A leucine on a loop between helices is the landmark of this site, a nonpolar side chain around which the starting binder gathers aromatic and aliphatic groups. It belongs to our target, a winged helix-turn-helix transcriptional regulator from Actinomycetota, whose nearby helices present several arginines. The binder is a helical minibinder of 68 residues.

Target sequence: MTSTTSAGMLSDERITAFGRLVEAHRRLNRIFDKSLRAEFGISSVWFEALLRLGRSPDHRMGITELGEQLVLTSGGATRLVDRLVEAGYLERTACPDDRRVQFAQLTEEGLDLIGRAVTHHLVDLEQHFASQISEDELRIMNDVLDRLRSCDSGA

Starting binder: MTVNDINDAYLEAKSTNEREDFKKLFDMIDEVEAKAKAEGNKDDLKETADVRRWATALFRLLFLYLLQ

Structure prediction before any mutation:
Amino acid sequence: MTSTTSAGMLSDERITAFGRLVEAHRRLNRIFDKSLRAEFGISSVWFEALLRLGRSPDHRMGITELGEQLVLTSGGATRLVDRLVEAGYLERTACPDDRRVQFAQLTEEGLDLIGRAVTHHLVDLEQHFASQISEDELRIMNDVLDRLRSCDSGA
Amino acid sequence: MTVNDINDAYLEAKSTNEREDFKKLFDMIDEVEAKAKAEGNKDDLKETADVRRWATALFRLLFLYLLQ
């Protein structure tokens, strides 16, 4: 960059790229949320919770940890778990060593649901996301985004 | 209208990313806040403040970046 004016700073590529990241995510999330609701009756936030639990050892996680991973308040995490228990997808268990610690665990019905939802979601990802980019671009994007999401001194 | 209702609305807005859902959420937060103030309900006041803070940050990220 050999020179910059106020107009040039307003059009800075870094500003544009971050804005496009936000806009692309918002557009794609809207599509996936509508699709999950139509096919499974679950929201994208429910899907993400079930997915994270499905990836966890014994398909369970502390409710505080789940809320942190989903970027929810403690009240929001508790409410989300309440709703998923009411739907039959989760159950609560207490930690044997500390009865104040509550775990959320997938039921058999919840595990079946998330498996089917992931299968469907992969089709949505191909149609609306992966079809827009080359295999090389996806590989590069994965590498770049992994750096951005995990960039700290502990990595 | 309860704290459970505003948490449900927050989860909905977070899922949909729709401006209309955030408008509904902020209106509901205002209503629950007014009720909690009238009743002296400190727990509900704290919860409404927490939800408002997180919802506001998310709304600004989704809708106000690069549009101001």

Binder helices 1 and 3 meet at that leucine, target L72. All structures and binding changes here are computed predictions, not observations. Each design mutates the parent sequence, meaning the best binder so far, and a mutation is carried forward only where stated.

## Design 1: I29->L

Binder I29 sits in helix 2 and has no lasting contact with the target. I29->L is predicted to strengthen binding, and it enters the parent sequence. The leucine makes no steady contact either, but binder Y10 gains a hydrogen bond to the backbone of target V71. The benefit may be indirect, through the way the binder's helices settle together.

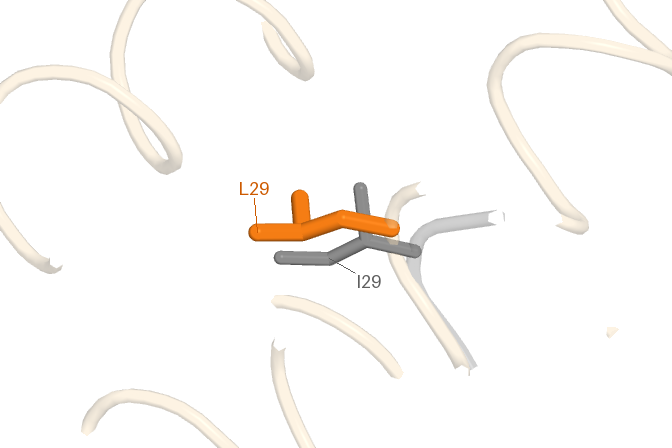
I29->L, with the old side chain gray and the new one orange; target residues, blue in close-ups, are too distant to appear here. Each close-up shows one of several predicted models, with close polar atoms joined by dashes; the text counts only contacts that most of the models share.

## Design 2: N4->L

Early in helix 1, binder N4 rests against target R79. The computed effect of N4->L is unfavorable for binding. Leucine rests against the same arginine, so the contacts do not explain the loss. A polar amide may simply suit this charged neighborhood better.

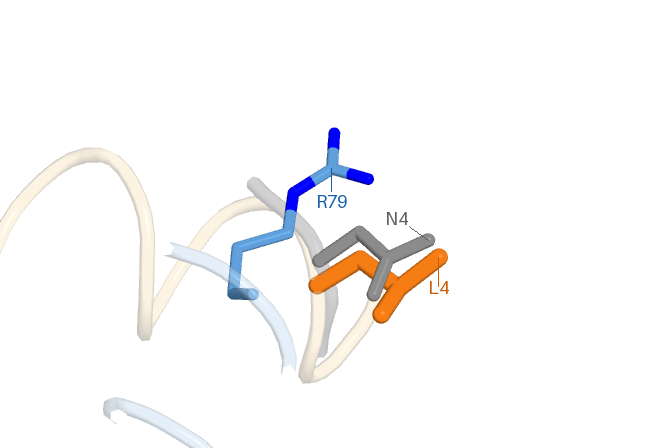
N4->L beside target R79.

## Design 3: K14->E

Binder K14, in helix 1, lies against target V45 and L72 and hydrogen bonds to the backbone of L70. With K14->E in place, the binder is expected to bind far worse, and no reliable bound arrangement emerges. Lysine offers a long hydrocarbon stem tipped with a hydrogen bond donor. Glutamate is shorter and cannot donate to a backbone carbonyl, so it probably fills neither role.

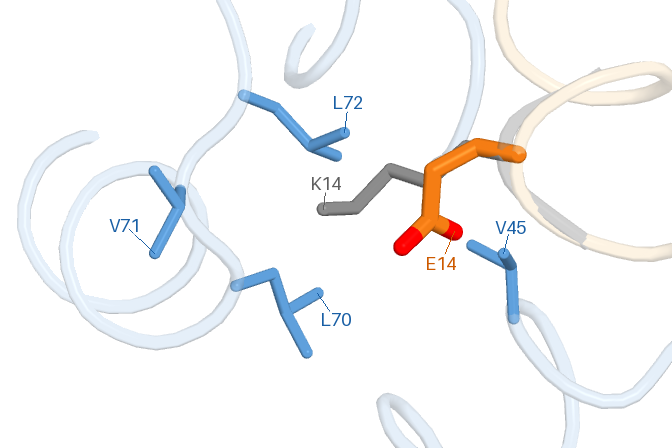
K14->E with target V45, L70, V71 and L72.

## Design 4: L62->I

In helix 3, binder L62 leans on target R26 and also hydrogen bonds to it through its own backbone. If the binder takes on L62->I, its predicted engagement with the target is impaired. Isoleucine keeps the packing but loses the hydrogen bond, while the backbone of binder N17 picks up one to R26. Branching close to the main chain may make a poorer fit here.

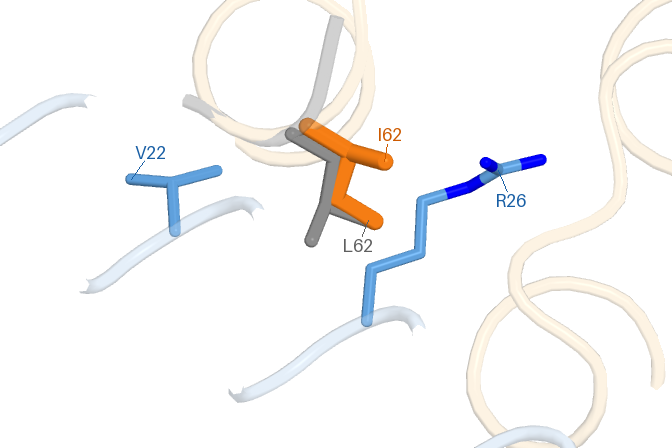
L62->I with target V22 and R26.

## Design 5: L62->S

The parent sequence still has L62 against target R26, and this mutation makes the side chain small and polar. Modelled binding with L62->S worsens sharply. Serine only grazes target V22 and R26. An arginine has a hydrocarbon stem as well as a charge, and losing the nonpolar cover for that stem is a plausible cost.

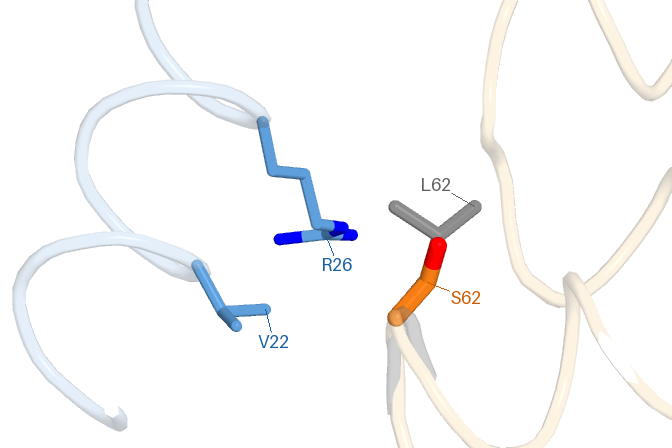
L62->S with target V22 and R26.

## Design 6: L11->P

Binder L11, in helix 1, nestles among target L72, R79 and L80. L11->P, when placed in the parent sequence, shifts predicted binding unfavorably. Proline only brushes target V45 and L72. Binder N7, Y10 and K14 lose their hydrogen bonds to the target backbone, although binder E47 gains one to target T73. Proline lacks the amide hydrogen a helix relies on, so it probably disturbs its neighbors as well as removing nonpolar bulk.

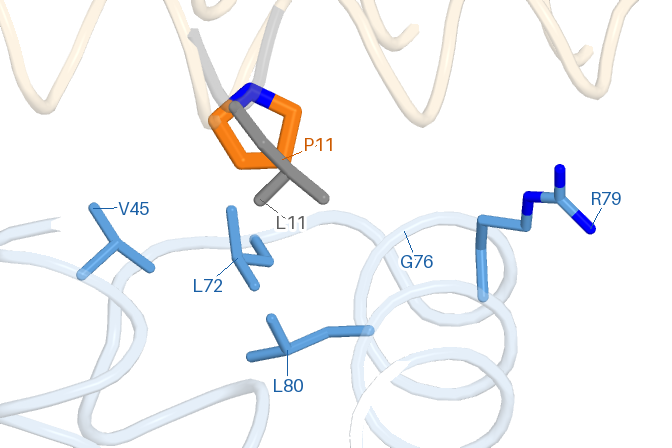
L11->P with target V45, L72, G76, R79 and L80.

## Design 7: S15->T

At the end of helix 1, binder S15 hydrogen bonds through its backbone to target N29 and S44, and through its hydroxyl to target S43 and the V45 backbone. S15->T is predicted to weaken binding greatly. The binder can no longer be placed with confidence. Threonine keeps the hydroxyl, which suggests that this close polar network has no room for an added methyl group.

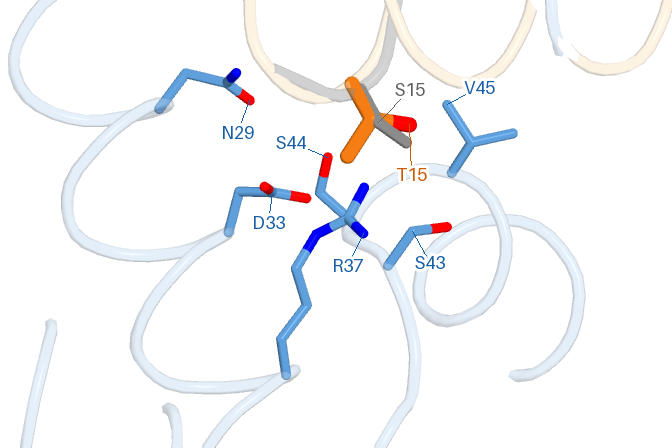
S15->T, laid onto the earlier design's pose, with target N29, D33, R37, S43, S44 and V45.

## Design 8: D50->W

Binder D50, in helix 3, makes only glancing contact with target T73. The modelled effect of D50->W is strongly unfavorable. Tryptophan does press against T73, but binder Y10 loses its hydrogen bond to the backbone of target V71. The large ring may crowd this target loop, so added contact need not mean a better fit.

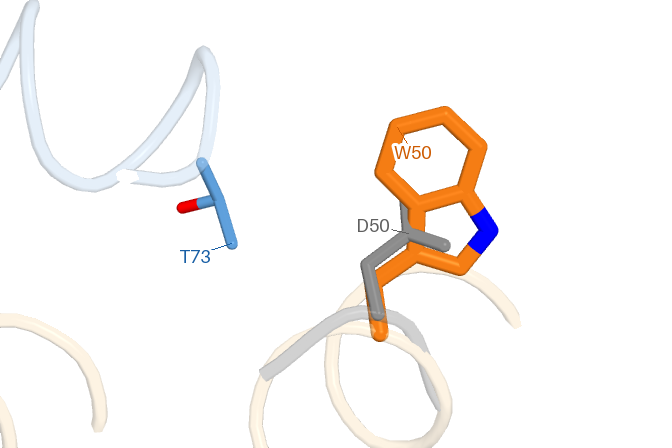
D50->W beside target T73.

## Design 9: D8->Y

From helix 1, binder D8 lies against target R79 and forms salt bridges with R79 and R83. With D8->Y in place, the binder is predicted to bind much worse. Its position on the target becomes too uncertain to assign new contacts. The likely cause is that a bulky, neutral ring cannot replace a compact carboxylate next to these positive charges.

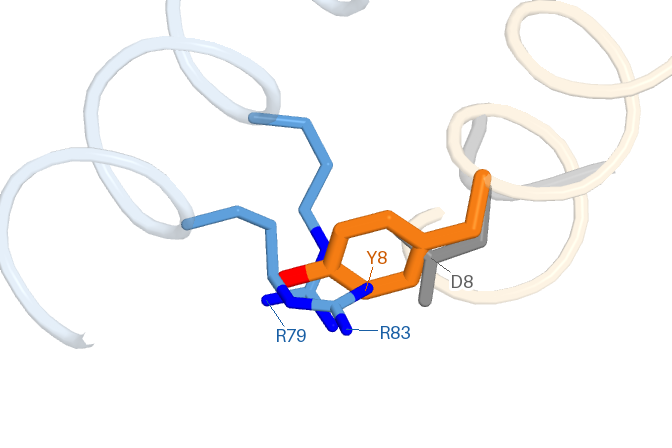
D8->Y, laid onto the earlier design's pose, with target R79 and R83.

## Design 10: E18->Y

Binder E18, in the loop after helix 1, lies along target R30 and forms a salt bridge with it. If the binder takes on E18->Y, its engagement is expected to suffer. Tyrosine still touches R30, but the salt bridge goes, as does the hydrogen bond from binder Y10 to target V71. Packing alone seems a poor substitute for charge pairing.

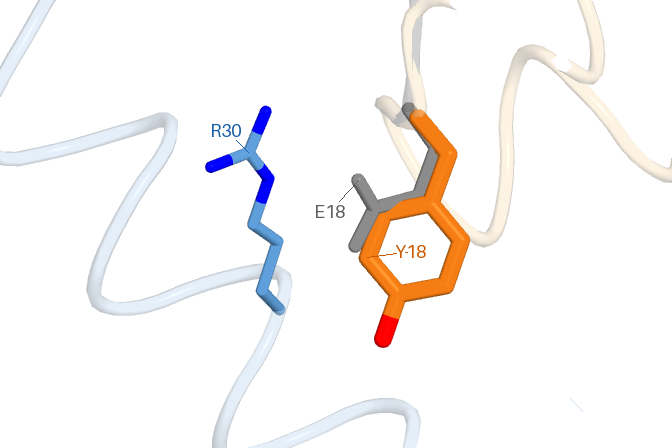
E18->Y beside target R30.

## Design 11: N17->Q

In the same loop, binder N17 touches target R26, and its backbone hydrogen bonds to target R30. Predicted binding with N17->Q improves greatly, and the mutation joins I29->L in the parent sequence. Glutamine trades the old contacts for a hydrogen bond to target H25 and packing against target N29. Its extra methylene probably lets the same amide reach better partners. The bond from binder Y10 to target V71 disappears here too, so that bond alone is a poor guide to the outcome.

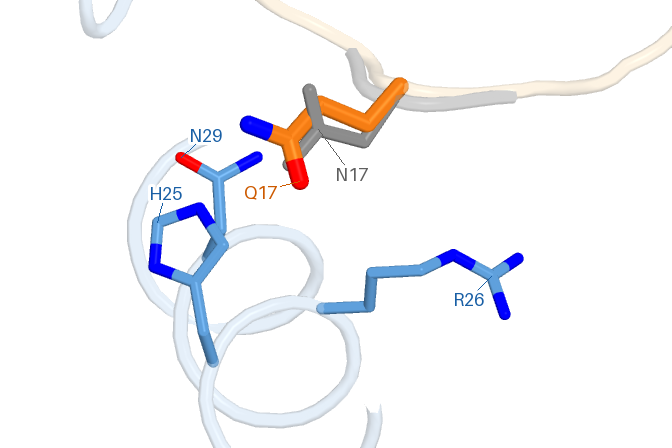
N17->Q with target H25, R26 and N29.

## Design 12: W54->Y

Binder W54, in helix 3, covers target V71 and T73 in the current parent sequence. W54->Y shifts computed binding favorably and is carried forward. Tyrosine keeps those contacts and also meets target L72, which the tryptophan touches in the starting design. The smaller ring may lie more snugly along this loop.

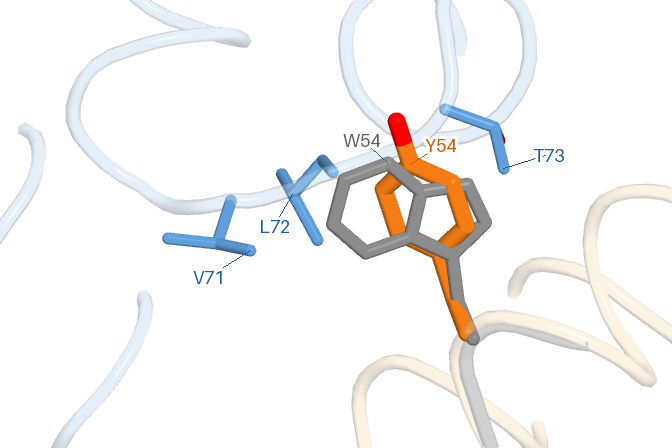
W54->Y with target V71, L72 and T73.

## Design 13: E47->Y

Binder E47, also in helix 3, now hydrogen bonds to target T73. E47->Y is predicted to weaken binding severely. Tyrosine loses that bond and merely skims target T73, G75 and G76. Farther away, binder S15 exchanges its hydrogen bonds to target S43 and the V45 backbone for others to D33, R37 and the S44 backbone. Such a distant rearrangement suggests that the ring shifts how the whole binder sits.

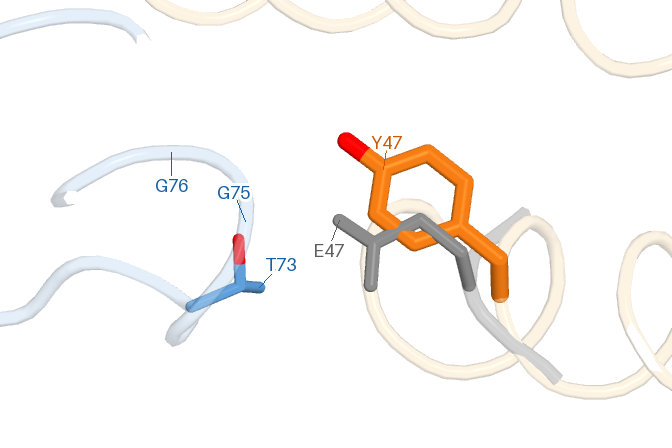
E47->Y with target T73, G75 and G76.

## Design 14: Q68->N

Q68, the binder's C-terminal residue, hardly reaches target E23. The computed effect of Q68->N is roughly neutral, and the parent sequence keeps glutamine. Asparagine makes the same faint contact, so amide length probably matters little at this edge.

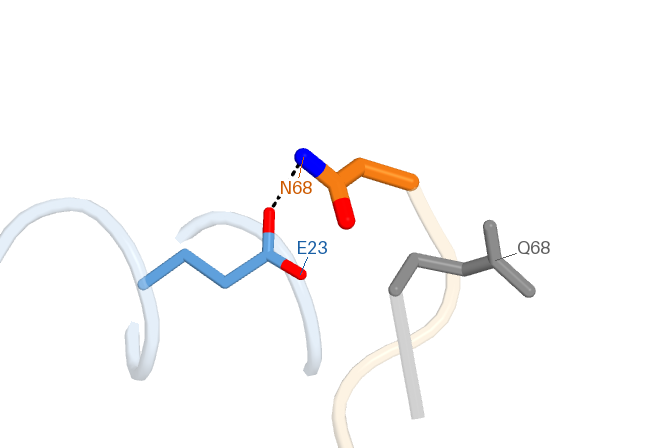
Q68->N near target E23, with the old binder laid onto the new pose.

## Design 15: N7->H

Binder N7, in helix 1, sits against target G76 and R79. With N7->H in place, the binder is expected to bind about as well as before, and the mutation is not kept. Histidine retains these contacts and extends to target G75. Glycines have no side chain, so this surface may leave room for a ring while offering it little to grip.

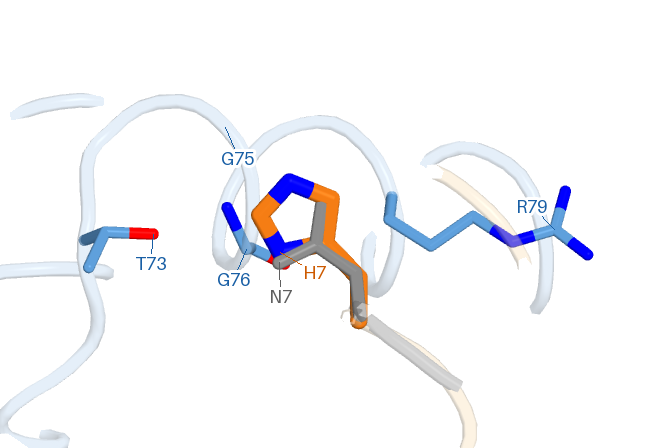
N7->H with target T73, G75, G76 and R79.

## Design 16: L62->A

Binder L62 still leans on target R26, now without the backbone hydrogen bond. Modelled binding with L62->A worsens. Alanine restores that bond but gives up the packing. Binder L61 gains contact with target V22, while binder Q17 loses its hold on target H25 and N29. Taken with isoleucine and serine, this suggests that leucine's nonpolar bulk and shape matter more than the backbone bond.

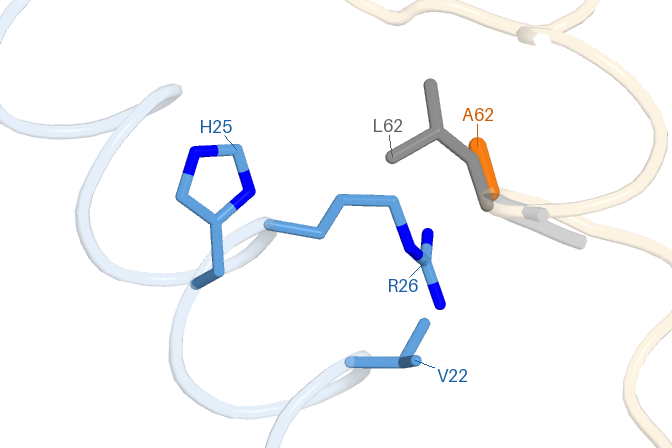
L62->A with target V22, H25 and R26.

## Design 17: N7->D

This mutation puts a negative charge where binder N7 meets target G76 and R79. If the binder takes on N7->D, its predicted engagement is essentially preserved, and the parent sequence keeps asparagine. Aspartate adds contact with target G75 but forms no salt bridge with R79. Binder Y10 now touches target T73, and binder E47 touches target G75 and hydrogen bonds to its backbone. The contacts do not explain why these additions bring no clear gain.

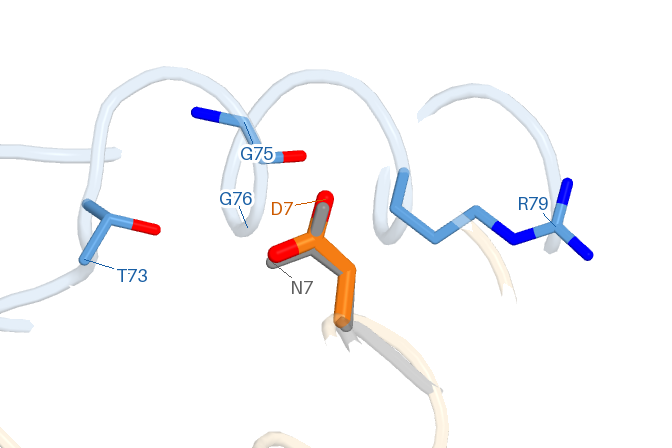
N7->D with target T73, G75, G76 and R79.

## Design 18: L67->N

Binder L67 lies in the C-terminal tail, with no persistent target contact. L67->N leaves computed binding about where it is and is not adopted. Asparagine finds no steady partner either, which probably explains why a switch from nonpolar to polar matters so little.

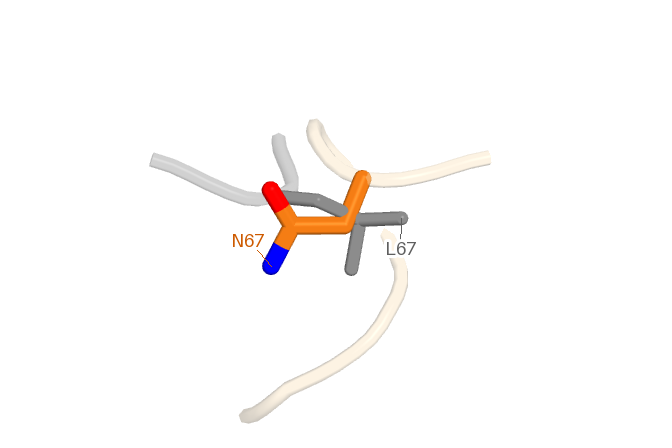
L67->N, with no target residue near enough to be drawn.

## What the target wants

The best design overall is design 12, carrying I29->L + N17->Q + W54->Y. It is predicted to bind far better than the starting binder, and its interface is modelled with confidence.

Final binder: MTVNDINDAYLEAKSTQEREDFKKLFDMLDEVEAKAKAEGNKDDLKETADVRRYATALFRLLFLYLLQ

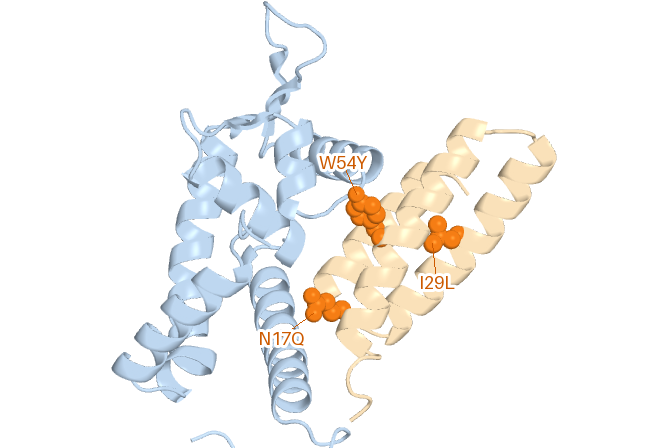
The whole final complex, with the target pale blue, the binder pale orange and the side chains that differ from the start as orange spheres.

The predictions favor close nonpolar packing around target L72. Binder Y10, L11 and the stem of K14 supply it from helix 1, with the lysine also donating a hydrogen bond to the backbone of target L70. From helix 3, tyrosine is preferred to tryptophan at position 54. At a second patch, binder position 62 favors leucine against target R26, over isoleucine, alanine and especially serine. Binder L61, F63, Y65 and L66 also line that target helix, though their preferences are untested.

Among polar contacts, the predictions favor matching charge and exact reach. Acidic binder residues pair with target arginines, D8 with R79 and R83, E18 with R30 and the untested E12 with R37, while binder E47 hydrogen bonds to target T73. A small serine at binder position 15 fits beside target S43 to V45, and glutamine at 17 reaches target H25 and N29. Asparagine is preferred to leucine at binder position 4, and leucine to isoleucine at 29, away from the interface.

The predictions argue against large aromatic rings in place of the binder's acids at 8, 18, 47 and 50, and against charge reversal at 14, branching at 15 and proline at 11. Positions 7, 67 and 68 tolerate the mutations tried, with little change in predicted binding.